Tuning a minibinder against a hydrogenase maturation protease

The target is a hydrogenase maturation protease from Betaproteobacteria.

Target sequence: MVAARILCIGNRFVGGDDFGPRVYDTLAGMERPADVEIVDGGLAGLNLLRFLEDGRPVVFVDAVSGFASIGEITVIDGDTVARQTNGSFGHEAGLPFLLSVLPAVVDNPPPRIRLVGCEGGASDGAVLDAARLSLQLALEAG

Starting binder sequence: SIEEDLRRYFELAIEALRKIREKEKGLDDEAFDKAEKYMEKVYEKVLENREGKTLEELQEILFEEFVEAVLAILN

In silico complex, binder last:
């Protein structure tokens, strides 16, 4: 039974949009509870809905723009993400749209959602810090 | 296959439109009908032009058009 999920978002082959995939690879190599599911989510789209339907907490990991200084890790609440209307998250029609329609497209109340983001290019140290923070947030919610 | 996976993704888009329709009382039923027909046409076009594209590229096209269709209804 999954207690929480970490969904890593981005394009592995595009510099500046590979933060999520790098965090995914880091998490995959870490010890973690078996009930915390780590997902390589690719680009945010309808493929993610199945991970958002059971009410379990979700931590997204994605590159951000306009939230912090270059290279900094930030935690953004899901409601704040849903209110964004520009390209703050690496894709024009990605995560903000999905989260904004989530209450309408899933039958259960939406899960608790937070996002761990990195502004601009992330160092290996920032990637490791984001992986640890994402896991910490997932465990606290579970 | 790519065709099967693309059809499943299209079905997710249609199911999402229908759920939005059920939850958004008082909105224009004609607009939702048009959006479904539009997405059907987009799906057919994406299938027809699938050669040389990955499943991810095809799904991205469908998602972007789905987003535009929903925004046109809600705005």
């Amino acid at each position: 039974m999954v207690a929480a999920r970490i969904l890593c978002i981005g394009n592995r082959f595009v510099g500046g949009d590979d933060f999520g995939p790098r965090v995914y690879d880091t998490l995959a190599g870490m010890e973690r509870p078996a009930d915390v599911e780590i997902v390589d989510g690719g680009l945010a789209g309808l493929n993610l809905l199945r991970f958002l339907e059971d009410g379990r907490p979700v931590v997204f990991v994605d590159a951000v723009s306009g939230f912090a200084s270059i290279g900094e890790i930030t935690v953004i609440d899901g409601d704040t993400v849903a209110r964004q209307t520009n390209g703050s998250f690496g894709h024009e029609a990605g995560l903000p749209f999905l989260l904004s329609v989530l209450p309408a497209v899933v039958d259960n109340p939406p899960p608790r959602i937070r996002l761990v983001g990195c502004e601009g290019g992330a160092s290996d140290g920032a990637v490791l810090d984001a992986a640890r923070l994402s896991l910490q947030l997932a465990l606290e919610a579970g | 296959s790519i065709e099967e996976d693309l059809r499943r993704y299209f079905e997710l888009a249609i199911e999402a439109l229908r759920k939005i329709r059920e939850k958004e009382k008082g909105l224009d039923d004609e607009a939702f009908d048009k959006a479904e027909k539009y997405m059907e046409k987009v799906y057919e076009k994406v299938l027809e032009n699938r050669e040389g594209k990955t499943l991810e590229e095809l799904q991205e096209i469908l998602f972007e058009e789905f987003v535009e269709a929903v925004l046109a209804i809600l705005n």

All structures and binding changes described here are computed predictions, not experimental observations.

With E60Q and L74R in place, both in helix 3, the binder is predicted to bind better. Glu60 only grazed target Leu43, whereas the neutral Gln60 rests against it. Leu74 had no lasting partner, but Arg74 hydrogen-bonds to target Ser100. Binder Ile20 also gains contact with target Val101, and binder Phe63 with target Gly94. Either replacement could be responsible, and both enter the parent sequence, the design on which subsequent variants are built.

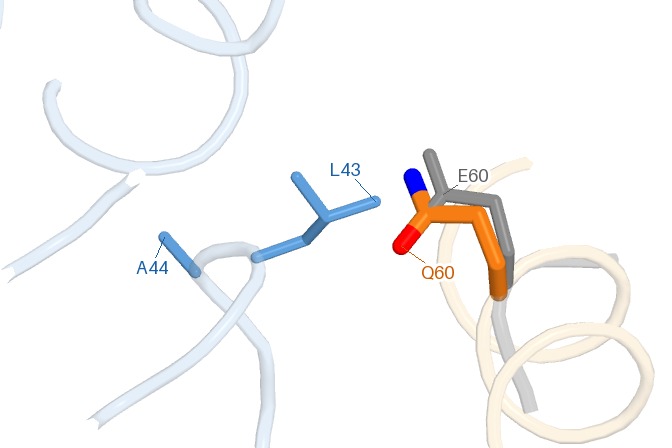
E60Q beside target Leu43 and Ala44, with the old side chain gray, the new one orange and target residues blue. Here and below, any dashes link polar atoms that lie close in one sampled model; the discussion ignores those that don't recur across predictions.

The K19L form of the binder is expected to grip the target less tightly. Lys19, in helix 1, lies against target Val105 and hydrogen-bonds to its backbone. Leucine keeps the nonpolar contact but has no amino group to donate that bond, which probably explains the loss. Lys19 stays.

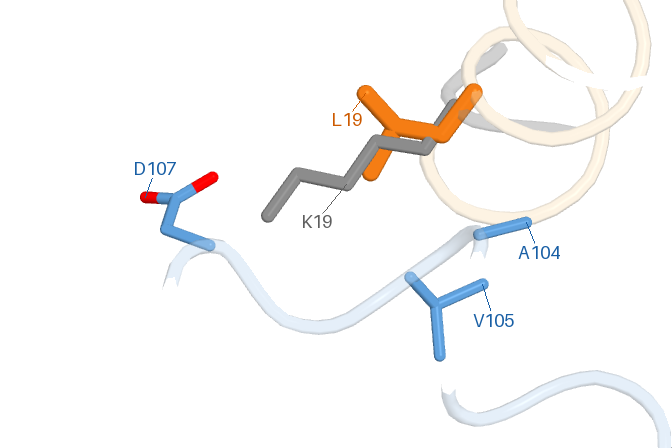
K19L near target Ala104, Val105 and Asp107.

The predicted effect of F63V is strongly detrimental. In the parent sequence, Phe63 reaches from helix 3 to target Gly45, Leu46, Gly94 and Phe97. The variant has no reliably modelled position on the target and is dropped. Glycines leave backbone exposed for a flat ring to cover, and valine is plausibly too small to do so.

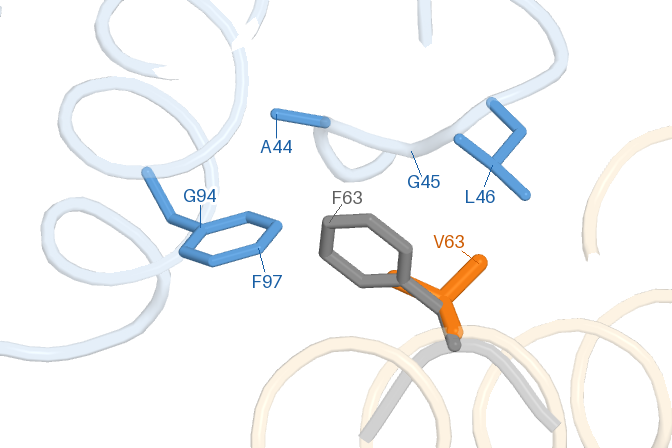
F63V laid onto the parent pose, with target Gly45, Leu46, Gly94 and Phe97.

For L12R with F66Y, the computed verdict is very unfavorable. Binder Leu12 in helix 1 and Phe66 in helix 3 both touch target Leu46, and the latter also meets target Phe97. No dependable complex emerges, and neither replacement is kept. A charge or a hydroxyl may be costly to bury in this oily patch, though their effects cannot be separated.

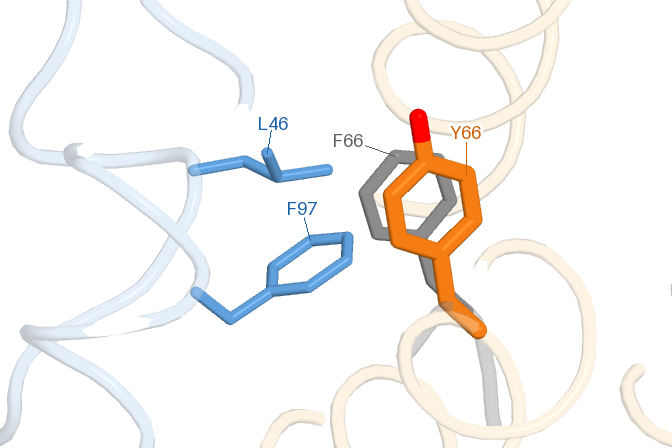
F66Y beside target Leu46 and Phe97.

Here Q60R and F63M together sharply lower predicted binding. Arg60 only brushes target Leu43 and Glu92, giving up glutamine's closer fit against the leucine. Met63 keeps target Gly45 and Leu46 but misses Gly94 and Phe97, suggesting that a flexible chain covers less than the ring. Binder Lys23 gains a bond to the backbone of target Val106, but other contacts disappear, including the bond from binder Arg74 to target Ser100. The parent sequence stands.

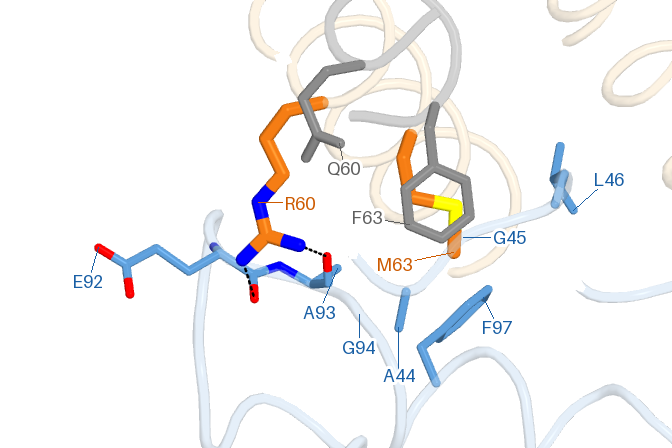
F63M and Q60R among target Gly45, Leu46, Glu92, Gly94 and Phe97.

The modelled interaction of the variant carrying K19F and F66T loses much strength against the parent sequence. The binder sits differently, with Phe19 touching target Leu49 and Val105 but lacking lysine's backbone bond. The small, polar Thr66 meets target Phe97 and Val101 and no longer reaches Leu46. These new contacts apparently fail to repay the old ones, and the pair is discarded.

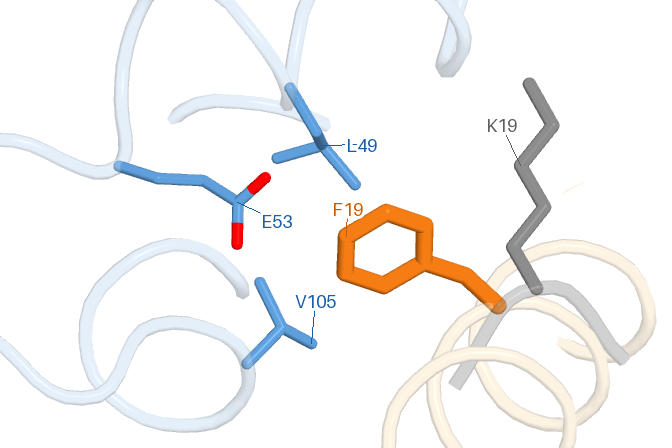
K19F near target Leu49, Glu53 and Val105, with the old binder laid onto the new pose.

With K19F alone, the binder is predicted to bind far worse, so this replacement is damaging even with Phe66 intact. Its placement is uncertain, but phenylalanine cannot supply lysine's bond to target Val105. The ring's bulk may explain why it fares worse than leucine did. Lys19 is retained.

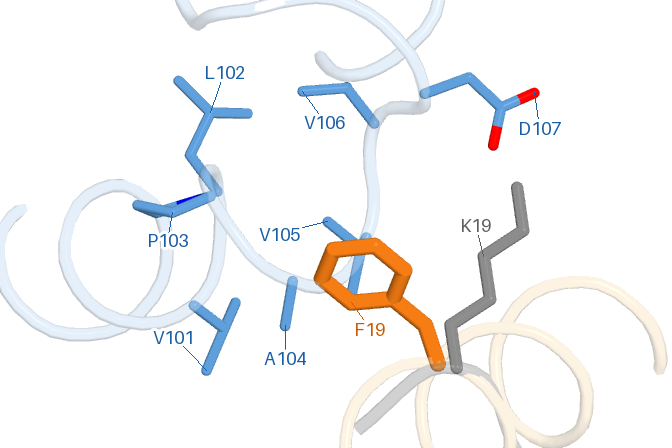
K19F laid onto the parent pose, beside the target stretch from Val101 to Asp107.

The F63I form is expected to hold the target much less tightly. Ile63 touches target Leu46, Ala93 and Phe97 but loses Gly45 and Gly94. Among other shifts, binder Gln60 leaves target Leu43, and binder Glu64 approaches the similarly negative target Glu92. Hydrophobicity alone seems insufficient at position 63, so the ring stays.

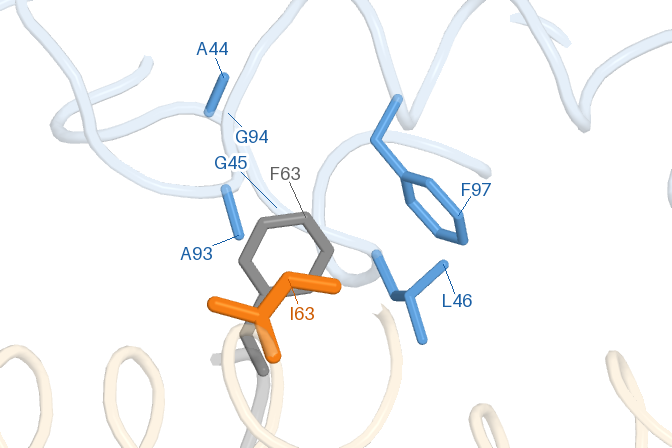
F63I among target Gly45, Leu46, Ala93, Gly94 and Phe97.

The computed effect of Y9M with R74K is severely detrimental. Tyr9, in helix 1, lies against target Leu46 and Asn47 and bonds to the Leu46 backbone, while binder Arg74 bonds to target Ser100. Methionine lacks the hydroxyl and lysine has less reach than arginine, so both bonds may suffer, although the complex is too uncertain to tell. Neither is carried forward.

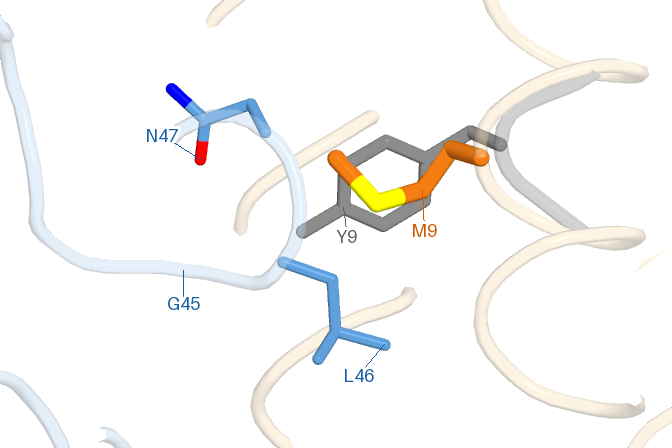
Y9M beside target Gly45, Leu46 and Asn47.

For A13V, the predicted binding verdict is favorable. Ala13, in helix 1, scarcely reaches target Leu46, while valine settles against it, its extra methyl groups probably filling a gap. Binder Ala16 now touches the same leucine, and binder Glu56 bonds to the backbone of target Leu43. A13V joins the parent sequence.

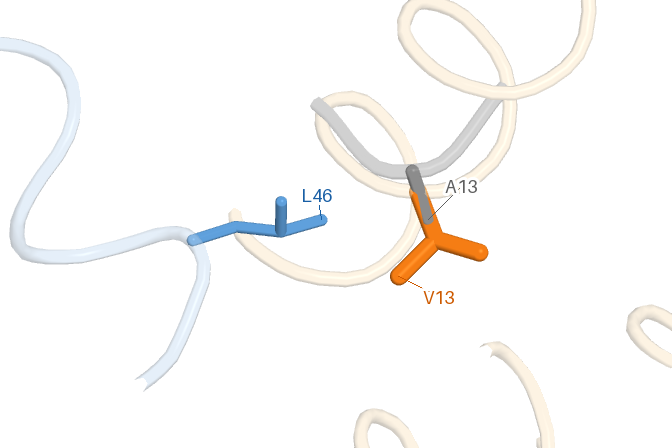
A13V beside target Leu46.

Here V67R raises predicted binding. This helix 3 position leans on target Phe97 both before and after, so the contacts do not explain the gain. Arginine can lie along an aromatic ring while leaving its charge exposed to water, which may be why it fits. V67R is carried forward.

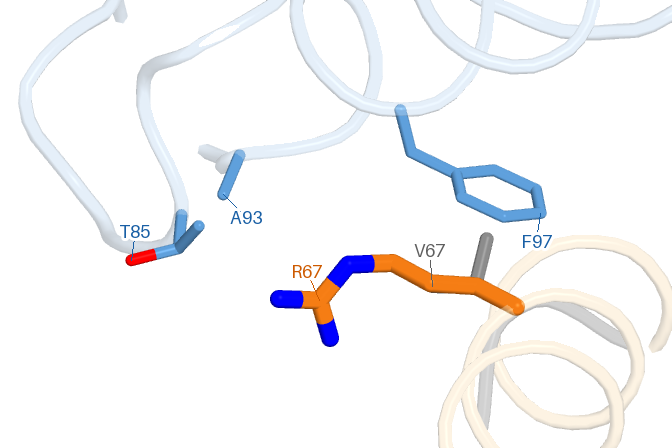
V67R near target Thr85, Ala93 and Phe97.

The variant combining K19M and F63I makes a far weaker modelled interaction than the updated parent sequence. No trustworthy arrangement is found. Methionine cannot form lysine's bond to target Val105, and isoleucine removes the ring that now spans target Ala44, Gly45, Leu46, Gly94 and Phe97. F63I was already harmful alone, so the share due to K19M is unknown. Both are set aside.

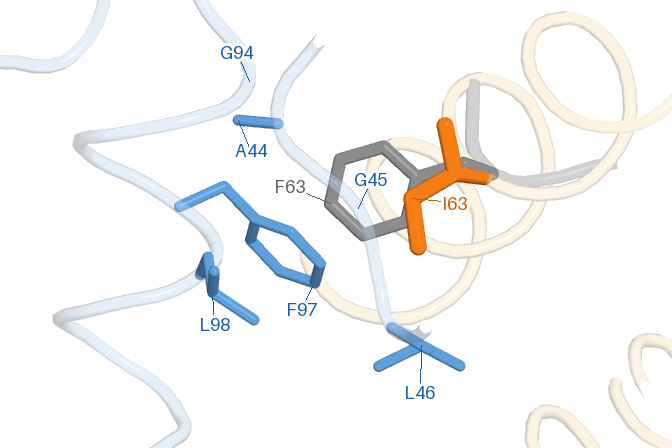
F63I laid onto the parent pose, with target Ala44, Gly45, Leu46, Gly94 and Phe97.

With K19I and I20A in place, the binder is expected to bind much more weakly. These helix 1 neighbors normally share target Val105, with Ile20 also touching target Val101. The new contacts cannot be assigned with confidence, but removing a hydrogen-bond donor and shrinking a nonpolar side chain could each loosen this region. The parent sequence is unchanged.

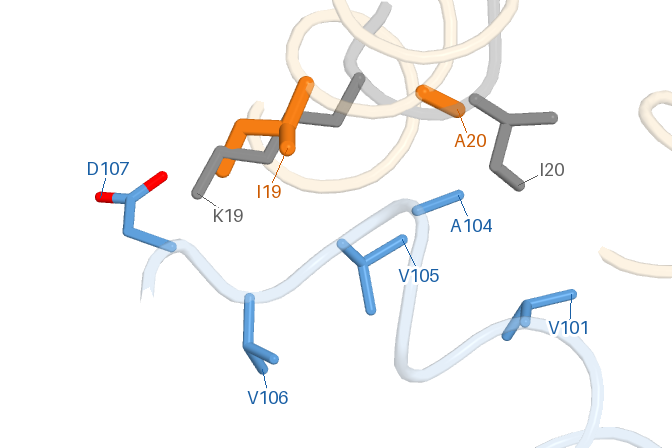
K19I and I20A near target Val101, Ala104 and Val105.

The R74M form is predicted to grip less tightly. Binder Arg74 at this stage bonds to both the side chain and the backbone of target Ser100, whereas methionine finds no stable partner. A new salt bridge from binder Lys19 to target Asp107 apparently does not compensate, and arginine is kept.

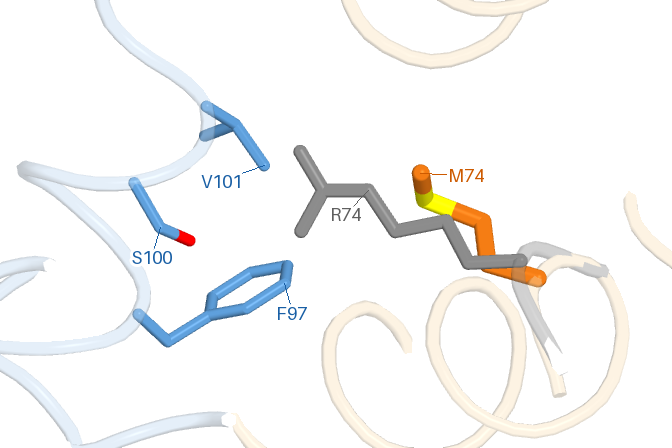
R74M beside target Phe97, Ser100 and Val101.

The effect of L12Y with F66V on computed binding is strongly detrimental. Tyr12 only skims target Leu46, where leucine sat snugly. Val66 loses that residue and hardly reaches target Phe97, and binder Ala16 also parts from target Leu46. Together the changes in size seem to disrupt the nonpolar cluster, and neither is adopted.

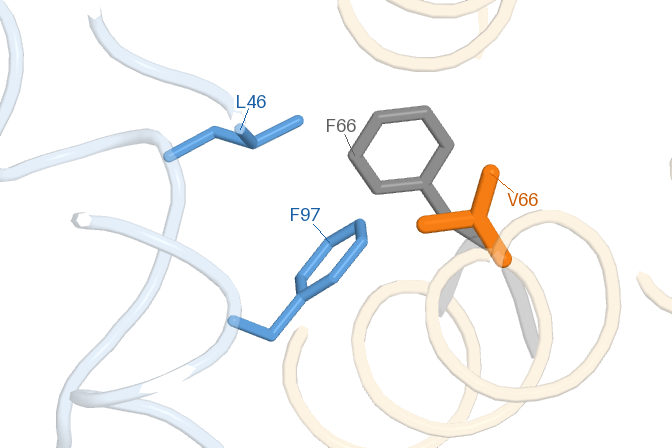
F66V beside target Leu46 and Phe97.

For R74K alone, the predicted verdict is unfavorable. Lysine preserves the positive charge but loses the bonds to target Ser100, and binder Ala16 slips from target Leu46. This suggests that arginine's reach and branched hydrogen-bonding group matter more than charge alone. Arg74 remains.

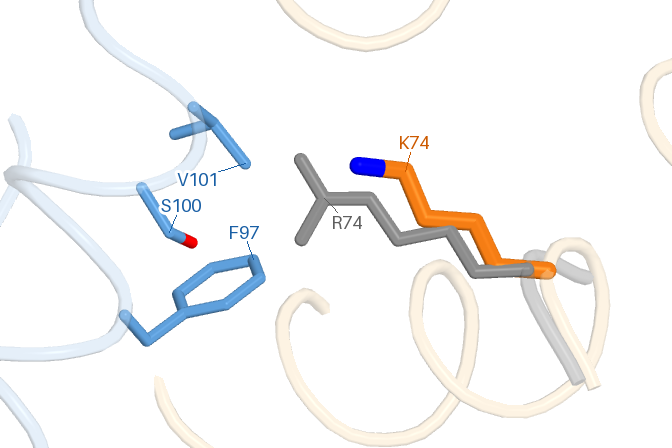
R74K beside target Phe97, Ser100 and Val101.

The best design carries A13V, E60Q, V67R and L74R. It has a confidently modelled interface and is predicted to bind far better than the starting binder.

Final binder sequence: SIEEDLRRYFELVIEALRKIREKEKGLDDEAFDKAEKYMEKVYEKVLENREGKTLEELQQILFEEFREAVLAIRN

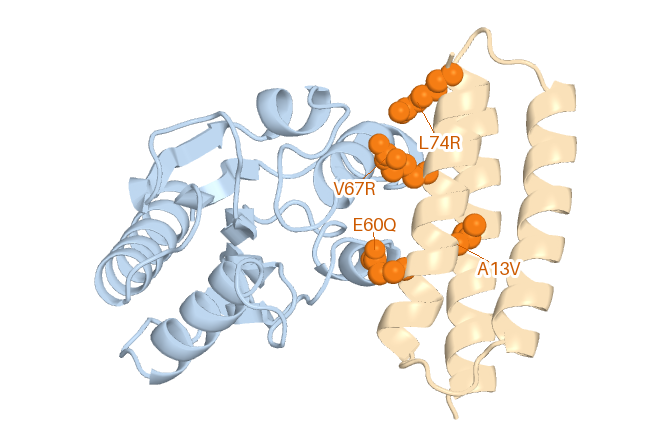
The final complex, with the target pale blue, the binder pale orange and side chains that differ from the start as orange spheres.

The predictions favor a close nonpolar fit around target Leu46 and Phe97. On the binder, that means phenylalanine at 63 to cover the neighboring target glycines and valine rather than alanine at 13, supported by Ala16 and Val70. Binder Tyr9, Leu12, Ile20 and Phe66 also appear worth preserving, though each was replaced only alongside another residue. Arginine is preferred to valine at 67, for reasons that remain unclear.

Around this core, the predictions favor side chains that donate hydrogen bonds: binder Lys19 for the backbone of target Val105, and binder Arg74 for target Ser100. Binder Gln60 fits beside target Leu43 and bonds to the Ala44 backbone in the final model, although its own contribution is untested. They argue against nonpolar replacements at 19, non-aromatic residues at 63, lysine or methionine at 74, and joint changes to the size or polarity of positions 12 and 66.